# Nanobody designs against a thermostable hemolysin-like protein

Target, thermostable hemolysin-like protein: MTYQLIDLNHPQRHAVERFICERYWVHFNACLNHLPPRLIAVFEGTQIVAACGMQLAEEAPLFSEYYLNQPLEQPRHKLAEVGSMAVLSGNYLQILFVAIHQAAHDLQRQYLLFTVTRFLQLKLKRLGIQAQALAPAHEQALPESLQNLWGSYYQQQPQVFMAAVQQRWGRNPVACAPRRAAVRQVTMNQVPVSQTKVAI

Starting nanobody, numbered sequentially along the chain: QVQLQESGGGLVQAGGSLRLSCAASGTDIRTNDMGWYRQAPGKQREWVAGILPNDITTYADFVKGRFTISRDNAKNTVFLQMNSLKPEDTAVYYCNREFSRGKQESQPWGKGTQVTVSS

In silico complex, binder last:
Amino acid sequence: MTYQLIDLNHPQRHAVERFICERYWVHFNACLNHLPPRLIAVFEGTQIVAACGMQLAEEAPLFSEYYLNQPLEQPRHKLAEVGSMAVLSGNYLQILFVAIHQAAHDLQRQYLLFTVTRFLQLKLKRLGIQAQALAPAHEQALPESLQNLWGSYYQQQPQVFMAAVQQRWGRNPVACAPRRAAVRQVTMNQVPVSQTKVAI
Amino acid sequence: QVQLQESGGGLVQAGGSLRLSCAASGTDIRTNDMGWYRQAPGKQREWVAGILPNDITTYADFVKGRFTISRDNAKNTVFLQMNSLKPEDTAVYYCNREFSRGKQESQPWGKGTQVTVSS
């Protein structure tokens, strides 16, 4: 299995977006309409088996910051947010976390911010991933334009967590497949940053 | 239609201050997060600061406490107070909304306001 970084120009971008959006619809009846310009996708052969979004904190405010009562203290160039996590089945969840960790390391991140349901909170604990709870994630913290899109998601008691990238995550390595699509710098001239985030 | 008009730029010596304004129409800044961005010649536009509906503010690392974002809801206006300006802050500054739903009509960027900091 390999993972790939999927920017807006990647040939698989649409397929990865569809994979994430279909899973959110099936599990939550959530209607996602934007994803961040950078995605992570895990492939088994040609099959997408897991995916998520990753937002670098120096490029935009993070979606999970809506839920916080105070600004984050971490340097933004060392911080990324992970969201919109989707798997083909539950047995790919650990591989997704390993891929997230490797991608964060390759992107020189020291901290990951993420908002996860109670189910995923328990899975992180079982996998030995140490994360600090920062705040509950209430839908009322979102601006009105972003409310009522999430189906049953907020019934799953999501919370915002912070984890350090330097700790080990899982035992099975997931290699990044060679990718010639450079991390395309998402610019305000070409892609509005505010329109690229809907998940979590 | 959303329209954003930036003002308040100018020429200032290093260590000086400027206050930028962003007058908004066609959108309610109370219920949307707003942000400031900048673009220097030959560089890509970069995020500077944001203000969320609950008035929590966020800043890029290079700000290091020198800039303060704020808003006046009665005037539907967002501000950027810039203190301790450095020559590397020289850029055209833009305001825009941070997050929006789906494929709603895109928010055009304004013309921006030029900030020039001489050494």
């Amino acid at each position: 299995m390999t993972y790939q970084l999927i920017d807006l120009n990647h040939p698989q971008r649409h397929a990865v977006e569809r994979f994430i959006c279909e899973r959110y619809w099936v599990h939550f009846n959530a209607c996602l309409n934007h994803l961040p310009p950078r995605l992570i996708a895990v492939f088994e052969g040609t099959q997408i088996v897991a995916a998520c979004g990753m937002q670098l904190a120096e490029e935009a405010p993070l979606f999970s910051e809506y839920y916080l009562n105070q600004p984050l203290e971490q340097p933004r160039h060392k911080l990324a947010e992970v969201g919109s996590m989707a798997v083909l089945s539950g047995n790919y969840l650990q591989i997704l976390f390993v891929a997230i960790h490797q991608a964060a390391h390759d992107l020189q991140r020291q901290y990951l911010l993420f908002t996860v349901t109670r189910f995923l909170q328990l899975k992180l604990k079982r996998l030995g991933i140490q994360a600090q709870a920062l705040a509950p994630a209430h839908e009322q913290a979102l601006p009105e334009s972003l409310q009522n899109l999430w189906g049953s998601y907020y019934q799953q008691q999501p919370q915002v967590f912070m984890a350090a990238v330097q700790q080990r995550w899982g035992r099975n390595p997931v290699a990044c497949a060679p990718r010639r699509a450079a991390v395309r710098q998402v610019t305000m001239n070409q892609v509005p940053v505010s329109q690229t985030k809907v998940a979590i | 239609q959303v329209q954003l008009q930036e003002s308040g730029g100018g020429l200032v010596q290093a260590g000086g201050s400027l206050r930028l304004s962003c007058a908004a129409s066609g959108t309610d800044i109370r219920t949307n997060d707003m942000g400031w961005y900048r673009q220097a010649p030959g560089k890509q536009r970069e995020w500077v600061a944001g203000i969320l509906p609950n008035d929590i503010t966020t800043y890029a690392d290079f700000v290091k406490g020198r800039f303060t974002i704020s808003r006046d809801n009665a005037k539907n206006t967002v501000f950027l107070q810039m203190n301790s300006l450095k020559p590397e802050d020289t850029a055209v500054y833009y305001c825009n909304r941070e997050f929006s739903r789906g494929k709603q009509e895109s928010q055009p960027w304004g013309k921006g306001t030029q900030v020039t900091v001489s050494s």

All structures and changes in binding described here were computed, not measured.

## CDR2 and accompanying CDR3 edits

The binder bearing L52->I was predicted to stick to the target far worse than the starting design. L52, in CDR2, had rested against the target's helical residues E65 and Y66, and with isoleucine no reliable binding arrangement emerged. The two side chains are equally large, but isoleucine branches next to the backbone, so shape probably mattered here. The starting sequence remained the working design.

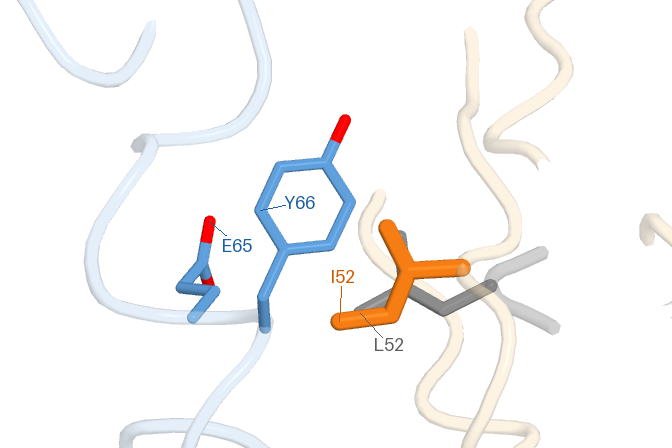
L52->I beside target E65 and Y66, with the old side chain in gray, the new one in orange and the target's residues in blue. Dashes in these pictures mark polar contacts in a single prediction; the description keeps to bonds found in a majority of the models.

When I56->F/F99->L/S106->Y went into the binder, predicted affinity fell sharply. I56, in CDR2, had lain against target N69, Q70 and P71, while F99 and S106 in CDR3 had made no consistent contact. The variant could not be placed with confidence. A rigid ring at 56 may have crowded the target, but the CDR3 edits could equally have disturbed their own loop.

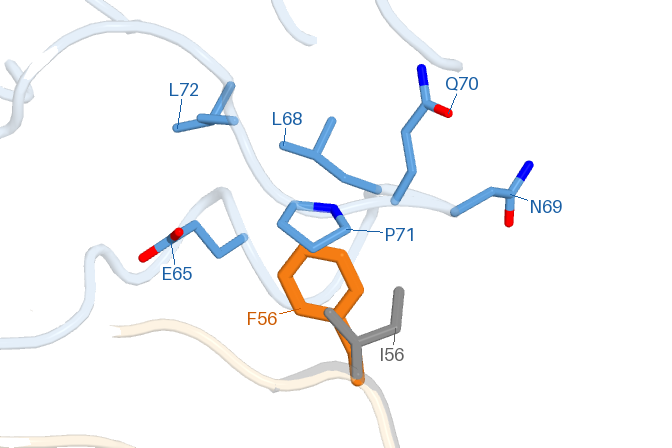
I56->F near target N69, Q70 and P71, with the variant laid onto the earlier design's pose.

With N54->Y/E98->Q/S106->N, modelled binding weakened greatly. N54, in CDR2, had only grazed target Y66 and L68, and E98, in CDR3, had leaned on target P61. This design also lacked a dependable pose. Added bulk at 54 and the loss of charge at 98 were both possible causes, and neither was tested alone.

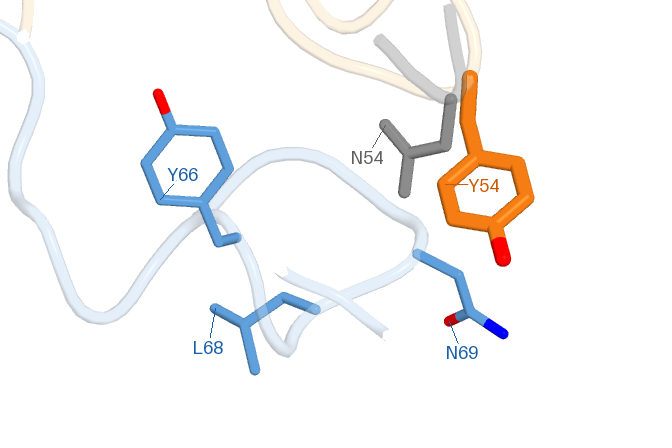
N54->Y beside target Y66, L68 and N69.

With L52->V/I56->A/E98->M, the binder was expected to grip the target much worse. All three positions had touched the target, and no convincing complex formed once they changed. Valine branches early, as isoleucine does, which fitted the idea that 52 needed leucine's shape. However, the shortened side chain at 56 and the methionine at 98 may also have contributed.

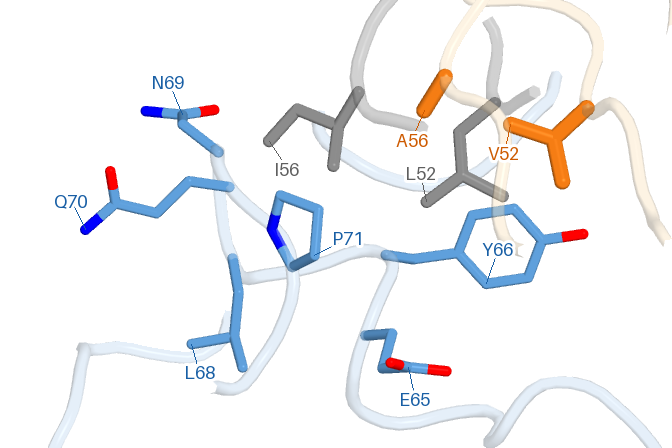
L52->V and I56->A near target E65, Y66 and N69 to P71.

## CDR1 and the flanks of CDR2

Should T31->S be made, the prediction ran, recognition of the target would improve. This CDR1 position only brushed target P143 and E144, both before and after the edit. Serine keeps the hydroxyl and drops a methyl group, which may have eased a tight spot, though the contacts did not explain the gain. T31->S entered the working design.

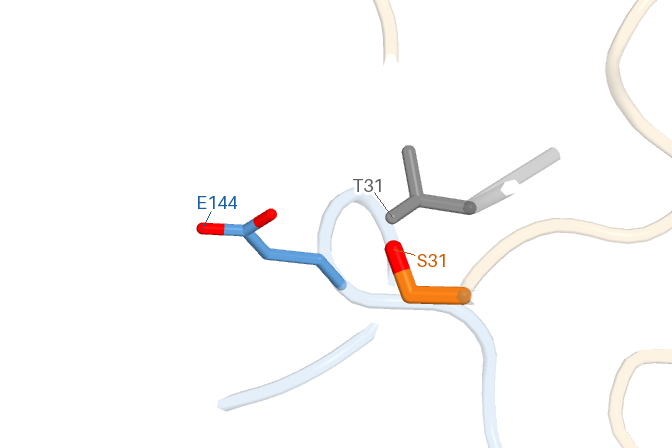
T31->S beside target E144.

The binder bearing N54->Y/I56->V/S100->T was computed to hold the target far less well than the working design. In that design, N54 hydrogen-bonded to the backbone of target L68, I56 still covered target N69 to P71, and S100 in CDR3 had no regular partner. The variant found no trustworthy pose. Tyrosine at 54 had again appeared in a large loss, suggesting that a small polar residue suited the spot, but again it had come with other edits.

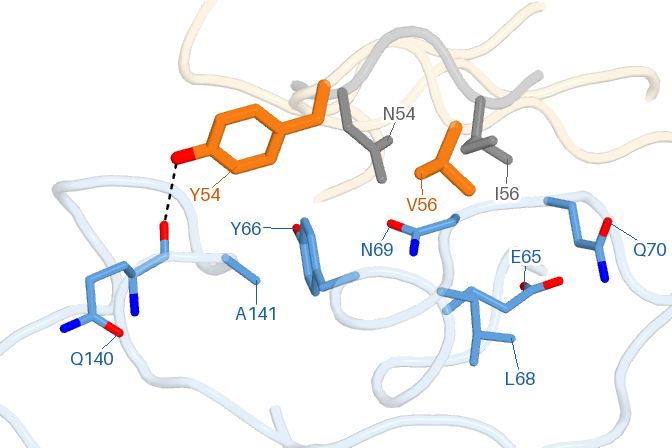
N54->Y and I56->V near target Y66, L68, N69 and Q70.

Putting N32->Y/D33->P/I56->D into the binder lowered predicted affinity steeply. In CDR1, N32 had skimmed target P143 and S145, while D33 had both pressed against target Y66 and hydrogen-bonded to it. The variant's placement was uncertain. Proline cannot supply that side-chain hydrogen bond, making it a plausible culprit, although a ring at 32 or an acid in place of the hydrophobic I56 could also have done harm.

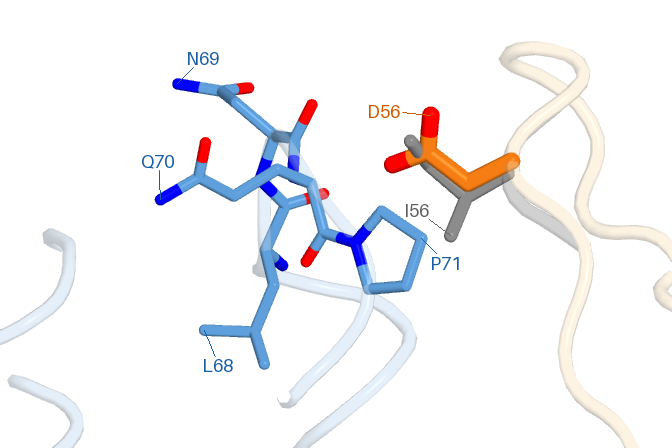
I56->D near target L68 to P71, with the variant laid onto the earlier design's pose.

With T58->V, predicted binding improved. T58, at the end of CDR2, had been only marginally in touch with target E65 and R76, whereas valine settled against target P61. The binder's P53 also regained a contact with target P143 that it had made in the starting design. Valine has threonine's shape with a methyl in place of the hydroxyl, so it probably offered the nonpolar proline ring a better partner. T58->V was carried forward.

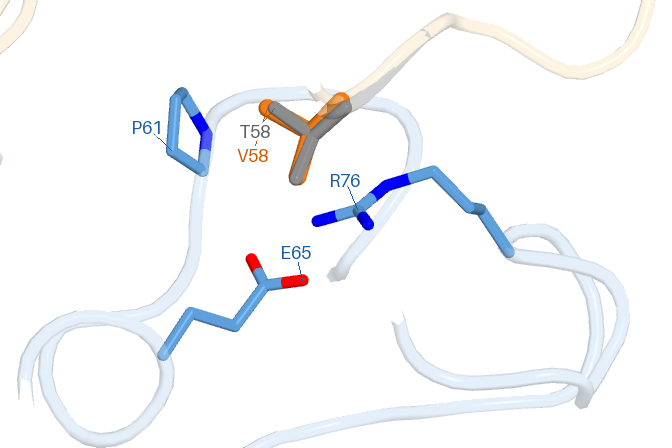
T58->V among target P61, E65 and R76.

## CDR3 and position 31

With F99->W/R101->V/E105->S, the binder gripped the target less well in the prediction. In the working design's CDR3, F99 now lay against target L146, and R101 against target H34 and I200. After the edits, W99 met target H34 and V101 met target L35, while position 105 still had no lasting contact. The new packing may not have made up for what was lost, but the edits could not be separated, and none was kept.

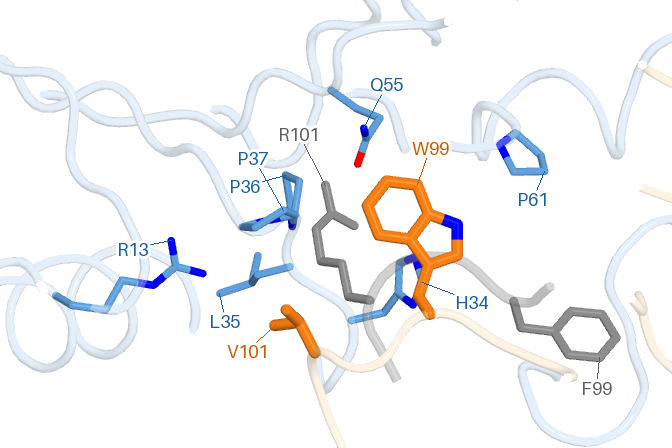
F99->W and R101->V near target H34, L35 and P36.

Recognition of the target was predicted to deteriorate severely should S31->F be made. In the working design, the backbone of S31 had come to hydrogen-bond with the backbone of target E144. With phenylalanine, that bond disappeared, leaving only glancing contact with target P143 and E144. The binder also shifted, and its R101 came away from target H34. Serine had now outperformed both threonine and phenylalanine, suggesting that a small side chain let the backbones approach each other.

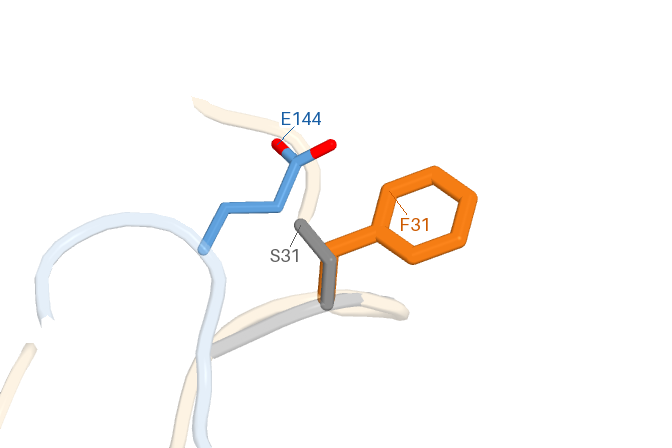
S31->F beside target E144.

The binder bearing E98->L/F99->Y/E105->L was expected to stick about as well as the working design. Leucine at 98 rested on target P61 as glutamate had, so this contact apparently did not need a charge. Y99 kept target L146 and added target H34, and L105 made no stable contact. Elsewhere, the binder's S31 gained packing against target E144, while its R101 lost target H34. These exchanges may have cancelled out, and the working design stood.

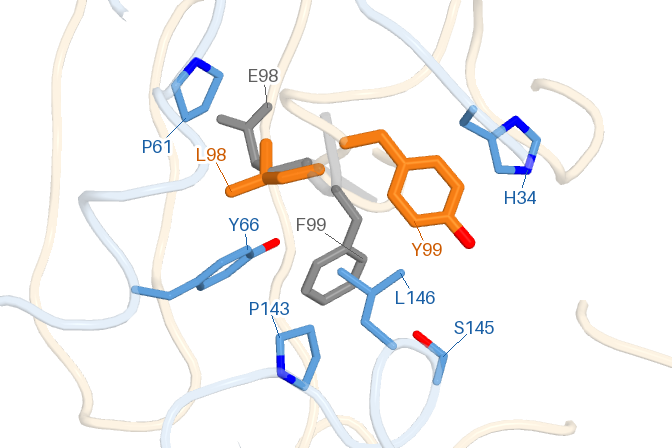
E98->L and F99->Y near target P61, H34 and L146.

## CDR2 and the tip of CDR3

When I56->R was put into the binder, computed affinity held. Isoleucine's packing on target N69 to P71 gave way to hydrogen bonds from arginine to the backbone of target E65, L68 and Q70, along with packing on target L68 and N69. Arginine is well suited to reaching exposed backbone carbonyls. However, the pose moved and the binder's N54 lost its bond to target L68, which may have offset the new bonds. The edit was not adopted on its own.

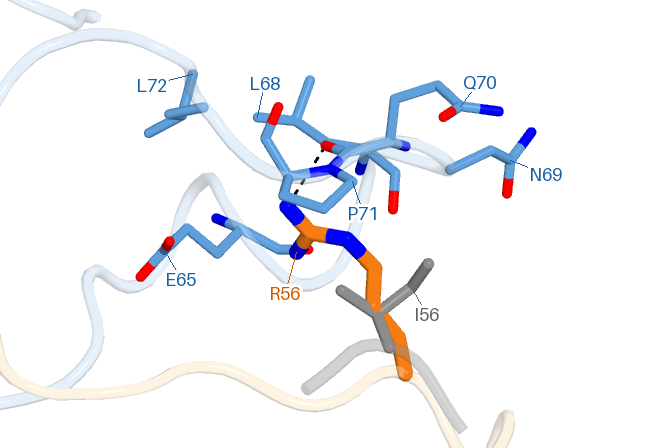
I56->R beside target E65 and L68 to P71.

With I56->R/S100->P/R101->G, modelled binding strengthened. The binder shifted, and R56 hydrogen-bonded to the backbone of target L68 while N54 lost its bond there. In CDR3, P100 lay against target Y66, where serine had found no steady partner. G101 gave up arginine's packing on target H34 and I200 and only skirted target H34 and L35. Further along the loop, the binder's K103 gained packing on target L8 and a salt bridge to target E17.

Since I56->R alone had been neutral, the gain seemed to require one or both CDR3 edits. Proline restricts a backbone and glycine permits unusual turns, so they may have reshaped the loop. All three edits joined the working design.

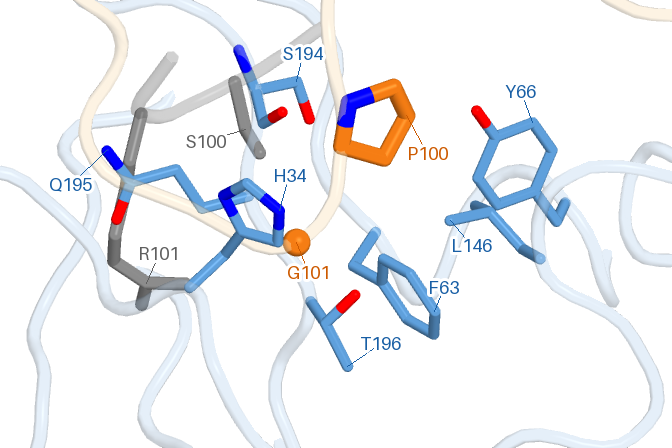
S100->P and R101->G near target H34, F63 and Y66, with the old binder laid onto the new pose.

With P100->S, the binder's predicted grip on the target loosened. This reversal isolated the proline. The restored serine left target Y66 and made only faint contact with target F63. The binder's K103 also lost its packing on target L8, its salt bridge to target E17 and its backbone hydrogen bond with target L35. Proline therefore appeared both to pack against the tyrosine and to hold the loop so that K103 could reach its partners. P100 stayed.

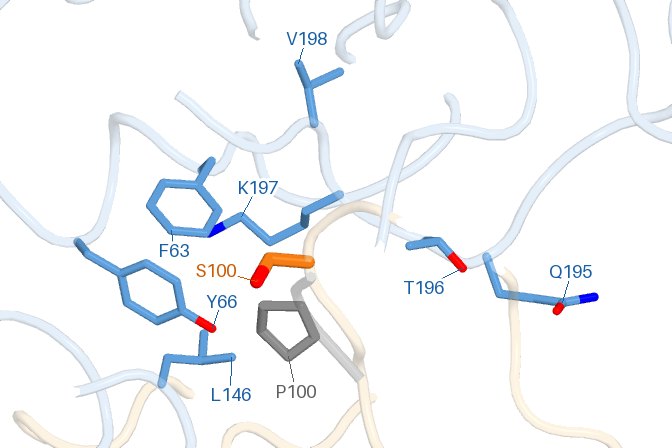
P100->S near target F63 and Y66.

Should G50->S/P53->G/R56->K be made in CDR2, recognition was expected to continue essentially unaltered. S50 sat against target P61, which glycine had hardly reached, while G53 lost proline's packing on target P143. K56 hydrogen-bonded to the backbone of target Y66 and L68. The binder's N54 gained bonds to the backbone of target Y66 and A141, and its V58 reached target E65, but its K103 lost the backbone bond with target L35. Lysine appeared able to stand in for arginine in this combination, though the working design was left unchanged.

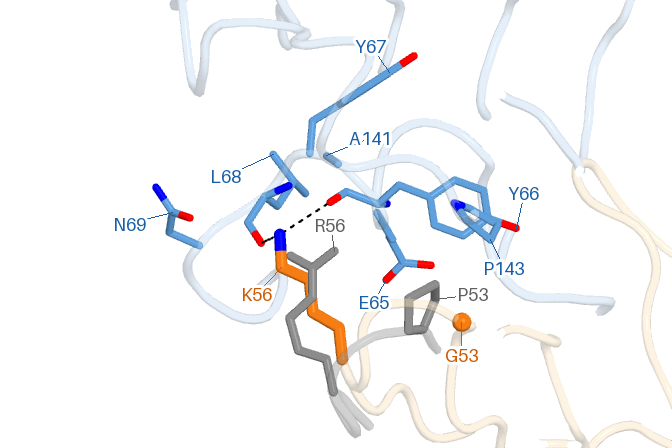
P53->G and R56->K near target Y66, L68 and P143.

The binder bearing G102->N was predicted to adhere less well than the working design. G102, in CDR3, had only lightly touched target H34 and L35. Asparagine packed against both and formed a backbone hydrogen bond with target L35, so the contacts did not account for the loss. The loop may have needed glycine's flexibility, or the amide may have been costly to pull out of water. G102 was retained.

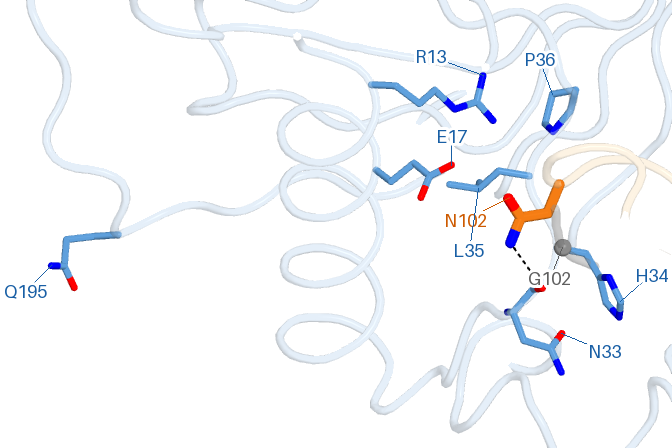
G102->N beside target H34 and L35.

## Position 33 in CDR1

With D33->E in the binder, predicted affinity stayed about level. Glutamate hydrogen-bonded to target Y66 and lay against it, just as aspartate had. The site seemed to accept a carboxylate at either length, and D33 remained.

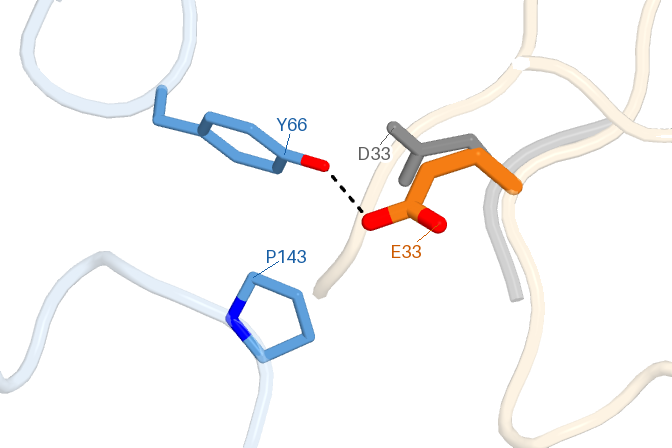
D33->E near target Y66 and P143.

## The whole interface

The best design overall carried T31->S/I56->R/T58->V/S100->P/R101->G. It was predicted to bind far better than the starting nanobody, with a confidently modelled interface.

Final sequence: QVQLQESGGGLVQAGGSLRLSCAASGTDIRSNDMGWYRQAPGKQREWVAGILPNDRTVYADFVKGRFTISRDNAKNTVFLQMNSLKPEDTAVYYCNREFPGGKQESQPWGKGTQVTVSS

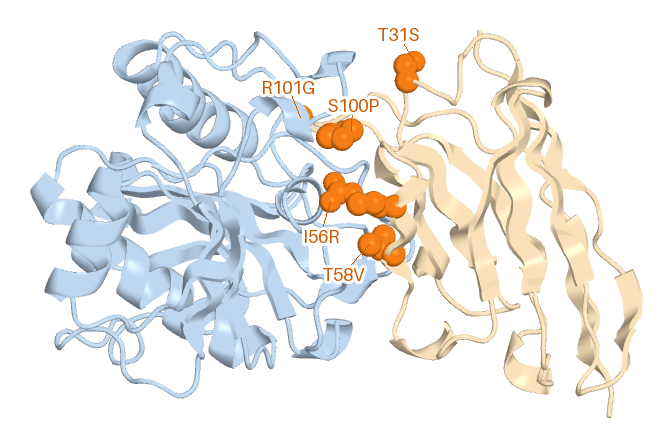
The final complex, with the target in pale blue, the binder in pale orange and the side chains that differ from the start as orange spheres.

## What this target wants

The predictions favored a binder that surrounded target Y66 with leucine at 52, proline at 100 and an acid, either aspartate or glutamate, at 33. They also favored nonpolar packing on target P61, supplied by the binder's V58, the stem of E98 and the framework residue W47. W47 additionally met target E59, A60 and R76, while the framework's D61 hydrogen-bonded to target H77 and the backbone of target R76. Neither framework position was edited, so their importance was inferred from contacts alone.

At the edges, the models preferred a small serine at 31, near target E144. Position 56 accepted either isoleucine for packing or a long basic residue bonding to the backbone of target L68. In CDR3, the favored arrangement was P100 followed by glycines at 101 and 102, with K103 reaching target L8, E17 and L35.

The predictions argued most directly against isoleucine at 52, a bulky ring at 31, serine in place of P100 and asparagine in place of G102. Tyrosine at 54, proline at 33 and valine at 52 were suspect, but appeared only alongside other edits. Extra contacts did not reliably improve predicted binding, and the edits it favored were modest changes in side-chain size, polarity and, probably, loop shape.